The target is a STAS/SEC14 domain-containing protein from Chondromyces apiculatus. Its binding site is mostly helical, with a stretch rich in methionine, leucine and valine and several charged and polar residues nearby.

Target sequence: MEQTKLEAEGSPDRLTSPPPGPNYTLEERIGAHRVWLFPPDLVELQIRGDLSAPEMARLGSIFRRLSGELPWMLLSVDITHLGDLPASTRRTAAHQGHLALFAGCVMWGGSFMQRVLATMVWNAVRLLGQSHPMPPVTVVSTQAEAHAFLDTQRARRQA

The starting design is a 65-residue minibinder that meets this site with two helices.

Starting binder sequence: MTEAEKQLKKFLKDVLEALRKNGAKGKLADSIRDAAHDMIDQLEDKYDAQLRAAGLKPKSKKKKN

All structures and binding effects described here are predicted by a model, and none is an experimental measurement. Each mutant is made from the running best, initially the starting design, and compared with it.

Q: What does A4E, near the start of binder helix 1, do to predicted binding?

A: Predicted binding is greatly improved. Binder Ala4 rests against target Leu127, and Glu4 keeps that contact while adding a salt bridge to target Arg126. The gain probably comes from a side chain whose carbon stem can lie along the leucine while its acidic tip reaches the arginine. This mutant becomes the running best.

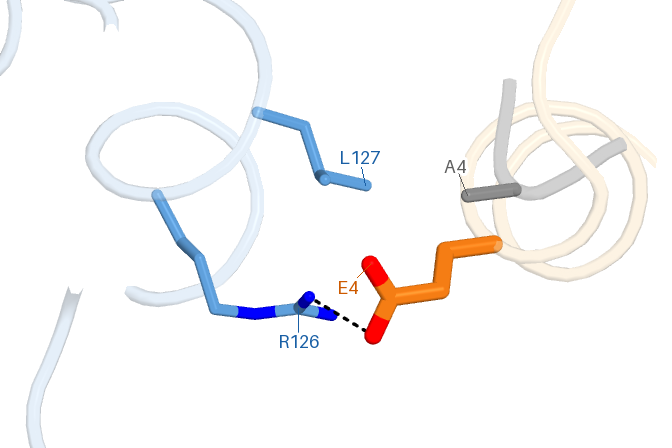
A4E is shown with target Arg126 and Leu127, with the old side chain in gray, the new one in orange and the target's residues in blue. Throughout, dashed lines are the polar contacts of just the one model drawn; some don't hold up in repeat predictions, and the text doesn't count them.

Q: How does E5A/L12F, with both mutations in helix 1, compare with the running best?

A: Computed binding goes down sharply. Binder position 5 only grazes target Leu127 as either glutamate or alanine, and Phe12 lies against target Met120 just as Leu12 does, so the contacts do not explain the drop. The ring may fit poorly or the lost charge may matter, but this pair cannot separate the two. Neither mutation is kept.

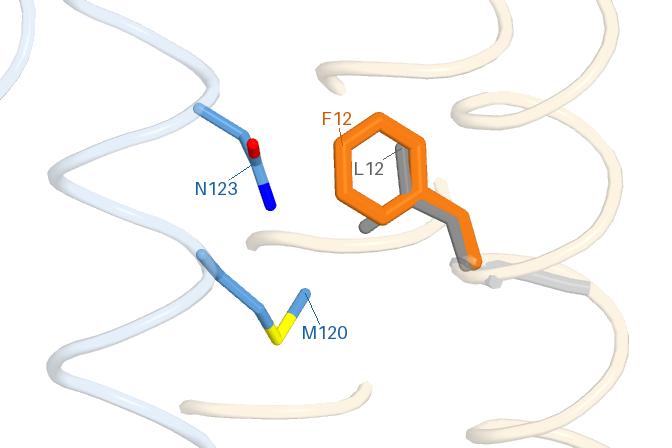
L12F is shown beside target Met120 and Asn123.

Q: What follows from L8T/L28A, which replaces a leucine in each helix?

A: The pair is predicted to destabilize the complex severely, and it is set aside. In the running best, binder Leu8 sits against target Asn123 and Leu127, and binder Leu28 against target Met113 and Gln114. The mutant cannot be placed reliably on the target, so its contacts are unknown. Shortening both side chains plausibly removes nonpolar surface that seats the helices.

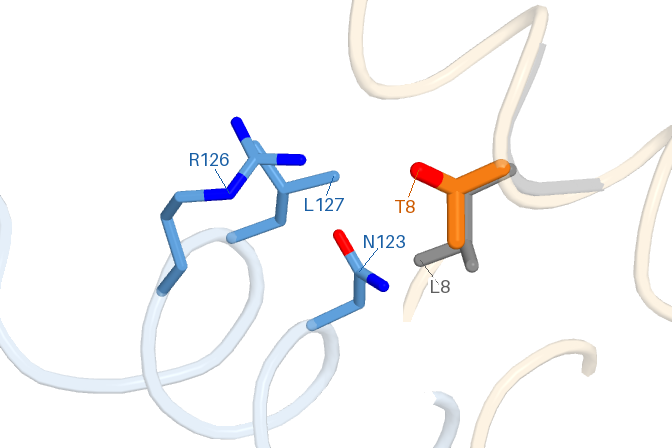
L8T is shown with target Asn123, Arg126 and Leu127, with the mutant overlaid on the earlier design's pose.

Q: K27R/D34E lengthens two side chains in helix 2 while keeping their charges. What is the result?

A: Predicted affinity is higher. Binder Lys27 pairs with target Asp50 in the starting design but has no consistent partner in the running best, whereas Arg27 forms that salt bridge. Glu34 preserves the bridge that Asp34 makes to target Arg90, and elsewhere binder Leu19 regains contact with target Met113. Longer reach may make the charges easier to pair, though neither mutation can be credited alone. Both join A4E in the running best.

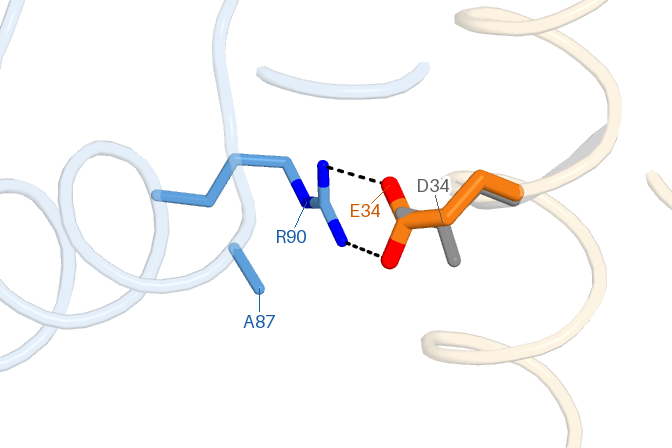
D34E is shown with target Ala87 and Arg90.

Q: How does Q42N, farther along helix 2, fare?

A: Predicted binding is greatly reduced, so Gln42 stays. Both glutamine and the shorter asparagine touch target Leu128, and the differences appear elsewhere. Binder Met39 trades target Val121 for Asn123, and binder Phe11 loses target Thr119. This suggests that removing a single methylene shifts how both helices sit on the nonpolar surface.

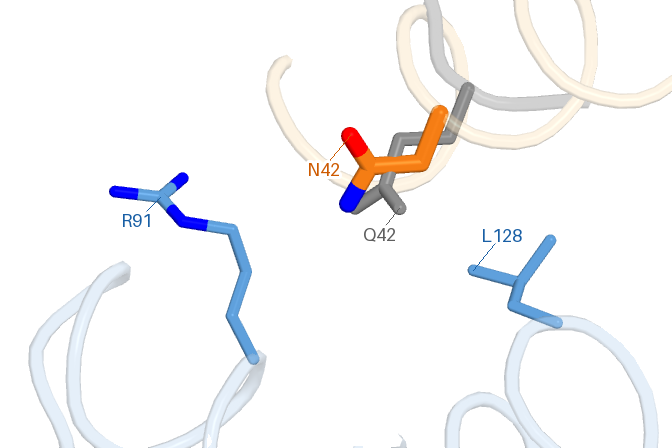
Q42N is shown with target Arg91 and Leu128.

Q: What happens when S31K puts a positive charge in helix 2?

A: The mutation is predicted to impair binding. Binder Ser31 makes a hydrogen bond to Asp84 in a target loop, while Lys31 lies against the same aspartate and forms a salt bridge. A new salt bridge is no guarantee of a gain: confining a long, flexible lysine and stripping away its water may cost more than the pairing returns. Ser31 is retained.

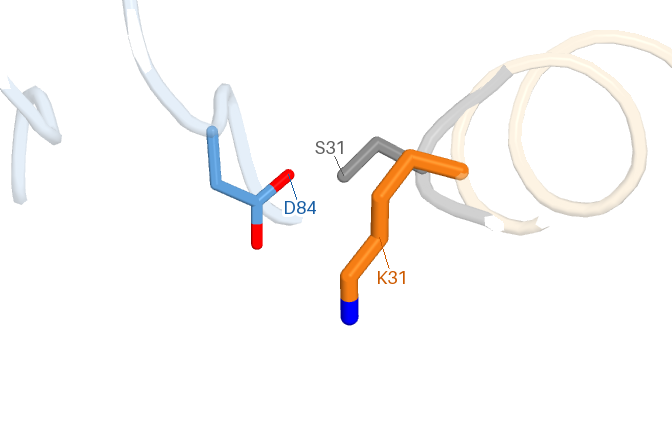
S31K is shown next to target Asp84.

Q: What is the effect of L28N/E34G, both in helix 2?

A: Predicted affinity is much lower, and the running best stands. Binder Leu28 nestles against target Met113 and Gln114, but Asn28 only brushes Met113. Gly34 gives up the salt bridge to target Arg90 and hardly reaches that residue. Lost packing, lost charge pairing and glycine's tendency to loosen a helix could all contribute.

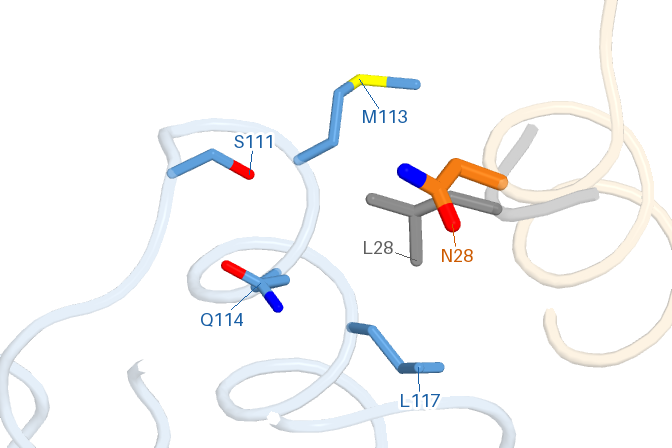
L28N is shown among target Ser111, Met113, Gln114 and Leu117.

Q: How does the complex respond to E5V in helix 1?

A: Computed binding goes down, and the mutation is dropped. Binder Glu5 and Val5 each make only marginal contact with target Leu127, which leaves the result unexplained by contacts. An acidic residue may suit the first turn of the helix, or be drawn from a distance toward the target's arginines.

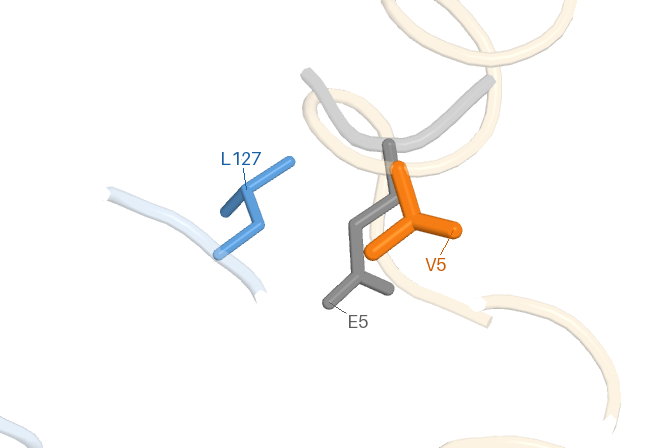
E5V is shown with target Leu127.

Q: What does L19D, toward the other end of helix 1, do?

A: It is predicted to destabilize the complex. Binder Leu19 leans on target Met113, whereas Asp19 finds no lasting partner on the target. A short, charged side chain is probably a poor match for methionine's nonpolar surface. The running best keeps Leu19.

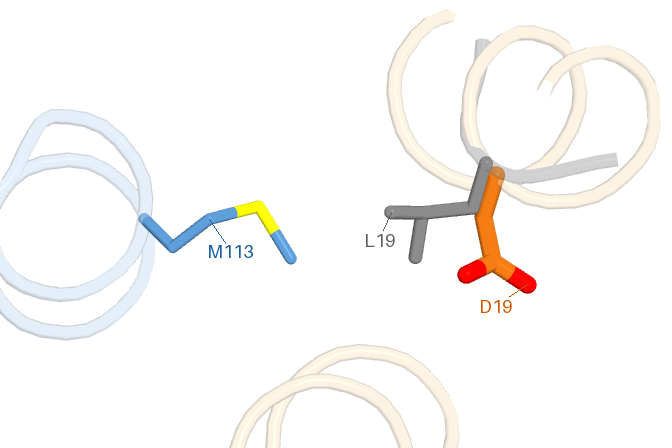
L19D is shown beside target Met113.

Q: L12K/I32T changes one position in each helix. How does this mutant compare?

A: Predicted binding is reduced by a wide margin. Binder Leu12 contacts target Met120, and binder Ile32 fits among target Met113, Val116, Leu117 and Met120. The mutant's placement is too uncertain for new contacts to be read. Bringing a charge and a hydroxyl into this greasy patch likely disrupts it, although each mutation's share is unknown. Both are discarded.

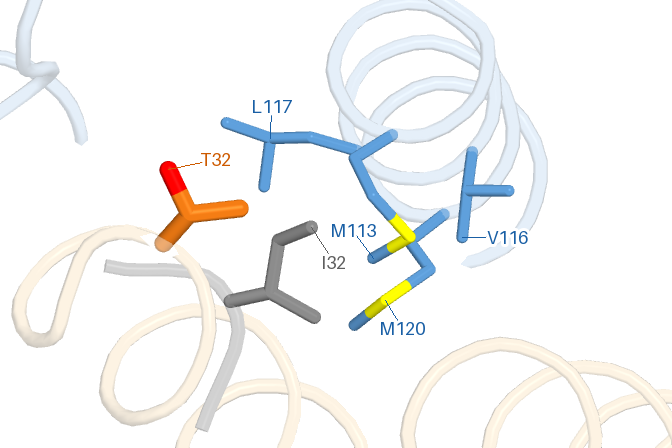
I32T is shown with target Met113, Val116, Leu117 and Met120.

Q: What comes of E5F, which places an aromatic ring early in helix 1?

A: Predicted affinity is lower, so the mutation is not kept. Binder Phe5 settles against target Leu127, which Glu5 only skims. The added nonpolar contact apparently fails to make up for what glutamate provides, perhaps its charge or its compatibility with water at the edge of the site.

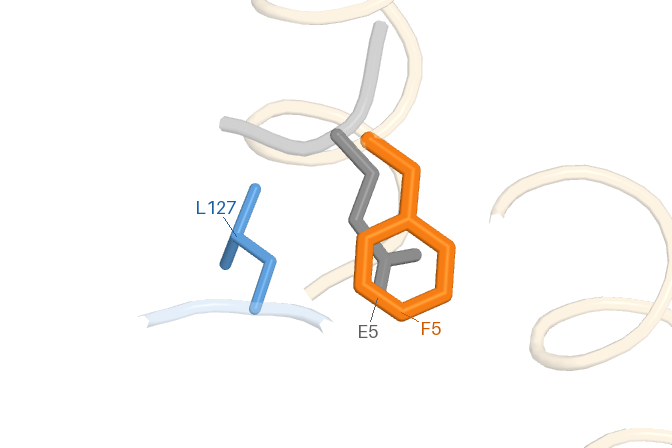
E5F is shown with target Leu127.

Q: And what of E5R, which reverses the charge at that position?

A: This mutation is also predicted to impair binding. Binder Arg5 lacks even the light touch of Glu5 on target Leu127. In addition, binder Phe11 loses target Thr119 and Met120, and binder Lys46 loses its hydrogen bond to the backbone of target Leu127. Since valine, phenylalanine and arginine all fall short, loss of the negative charge is a plausible common cause. Glu5 remains.

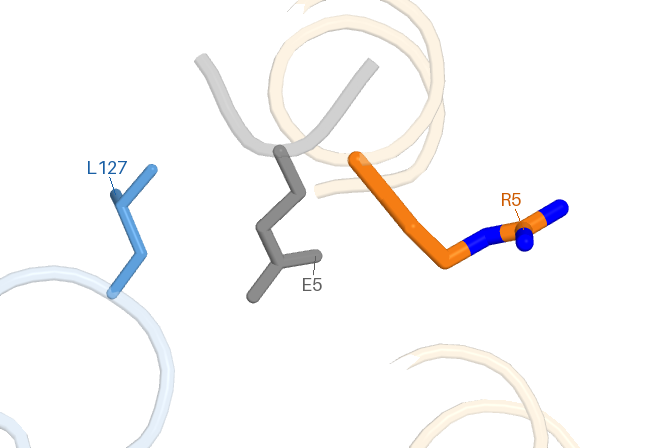
E5R is shown with target Leu127.

Q: D38N swaps an acid in helix 2 for an amide of similar size. What happens?

A: Computed binding goes down steeply. Binder Asp38 forms salt bridges with target Arg90 and Arg91, while Asn38 retains only a faint contact with Arg90. Binder Met39 also loses target Val121. Because the side chain's shape changes so little, the charge is probably what this arginine pair needs. Asp38 is kept.

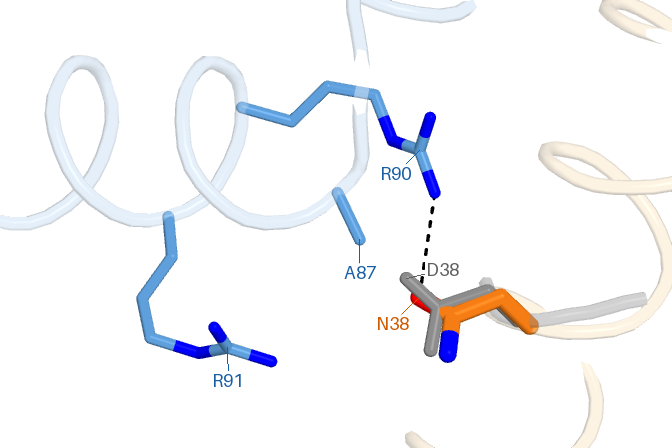
D38N is shown with target Ala87, Arg90 and Arg91.

Q: How does E4V/A29W, with a mutation in each helix, fare?

A: The pair is predicted to impair binding severely and is not carried forward. Binder Glu4 bridges to target Arg126 and lies along Leu127, while binder Ala29 scarcely meets target Met113. No dependable arrangement emerges for the mutant complex. Valine cannot make the salt bridge, and tryptophan may crowd a space suited to alanine, but their effects cannot be told apart.

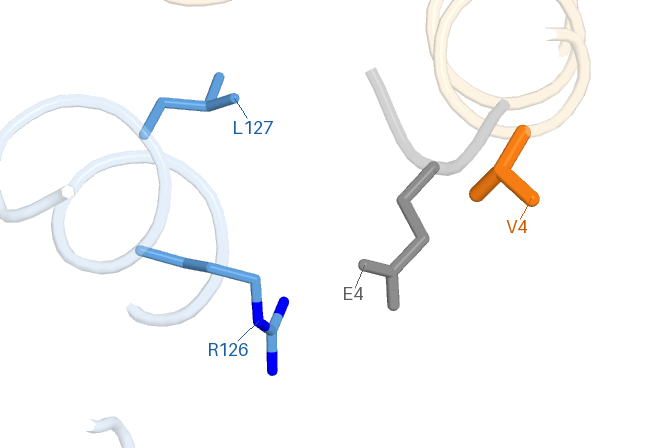
E4V is shown with target Arg126 and Leu127.

Q: What results from E34Q, which turns a glutamate in helix 2 into its amide?

A: Predicted binding is reduced. Binder Glu34 forms a salt bridge with target Arg90, whereas Gln34 makes only glancing contact with it. One helical turn away, binder Asp38 also loses its salt bridge to target Arg91. Glutamine matches glutamate in length, so the missing negative charge is the likely cause. Glu34 stays in the running best.

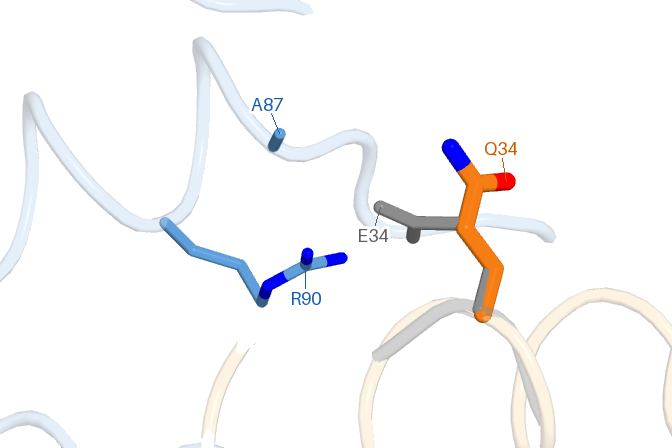
E34Q is shown with target Ala87 and Arg90.

Q: What does L8F, an aliphatic-to-aromatic change in helix 1, do?

A: It is predicted to stabilize the complex. Binder Leu8 contacts target Asn123 and Leu127, and Phe8 keeps both while extending to target Met120 and Ala124. Binder Ile32 loses target Val116, but the ring's broader coverage of the target helix seems to outweigh that loss. This mutant becomes the running best.

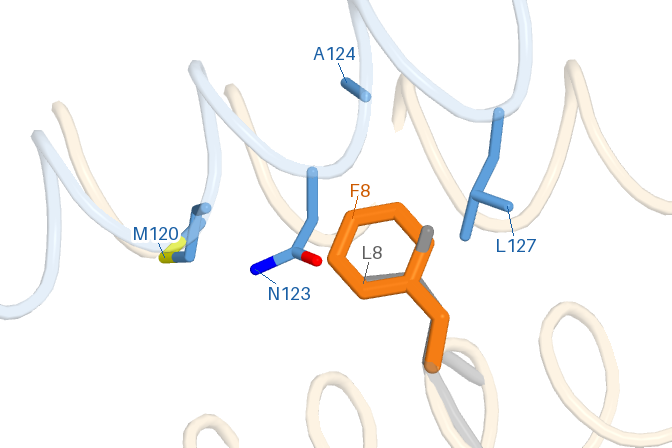
L8F is shown with target Met120, Asn123, Ala124 and Leu127.

The best design overall is A4E/L8F/K27R/D34E. Its predicted binding is greatly improved over the starting design, and its interface is modelled with confidence.

Final binder sequence: MTEEEKQFKKFLKDVLEALRKNGAKGRLADSIREAAHDMIDQLEDKYDAQLRAAGLKPKSKKKKN

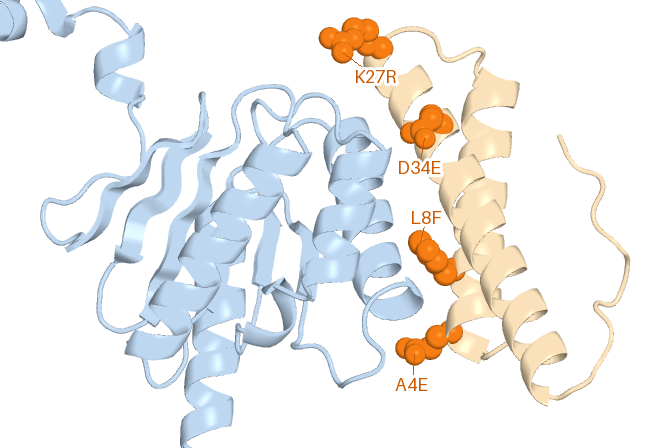
The whole final complex is shown with the target in pale blue, the binder in pale orange and the side chains that differ from the start as orange spheres.

For this target, the predictions favor a binder that covers the surface from target Met113 to Leu128 with nonpolar side chains. Binder Phe8, Phe11, Leu12, Ile32 and Met39 gather around target Met120, flanked by binder Val15, Leu28 and Leu43. Phenylalanine is preferred over leucine at binder position 8, and leucine over aspartate at 19. The evidence for Leu12, Leu28 and Ile32 comes from contacts and paired mutations only, and that for Phe11, Val15, Met39 and Leu43 from contacts alone.

Around this core, the predictions favor matched charges: binder Glu4 for target Arg126, binder Asp38 for target Arg90 and Arg91, and binder Arg27 and Glu34, introduced together, for target Asp50 and Arg90. They also favor a small hydrogen-bonding serine at binder position 31, the full length of glutamine at 42, and glutamate at 5 despite its slight contact. They argue against neutralizing the binder's interface acids, making its core smaller or more polar, and assuming that an added contact must bring a gain.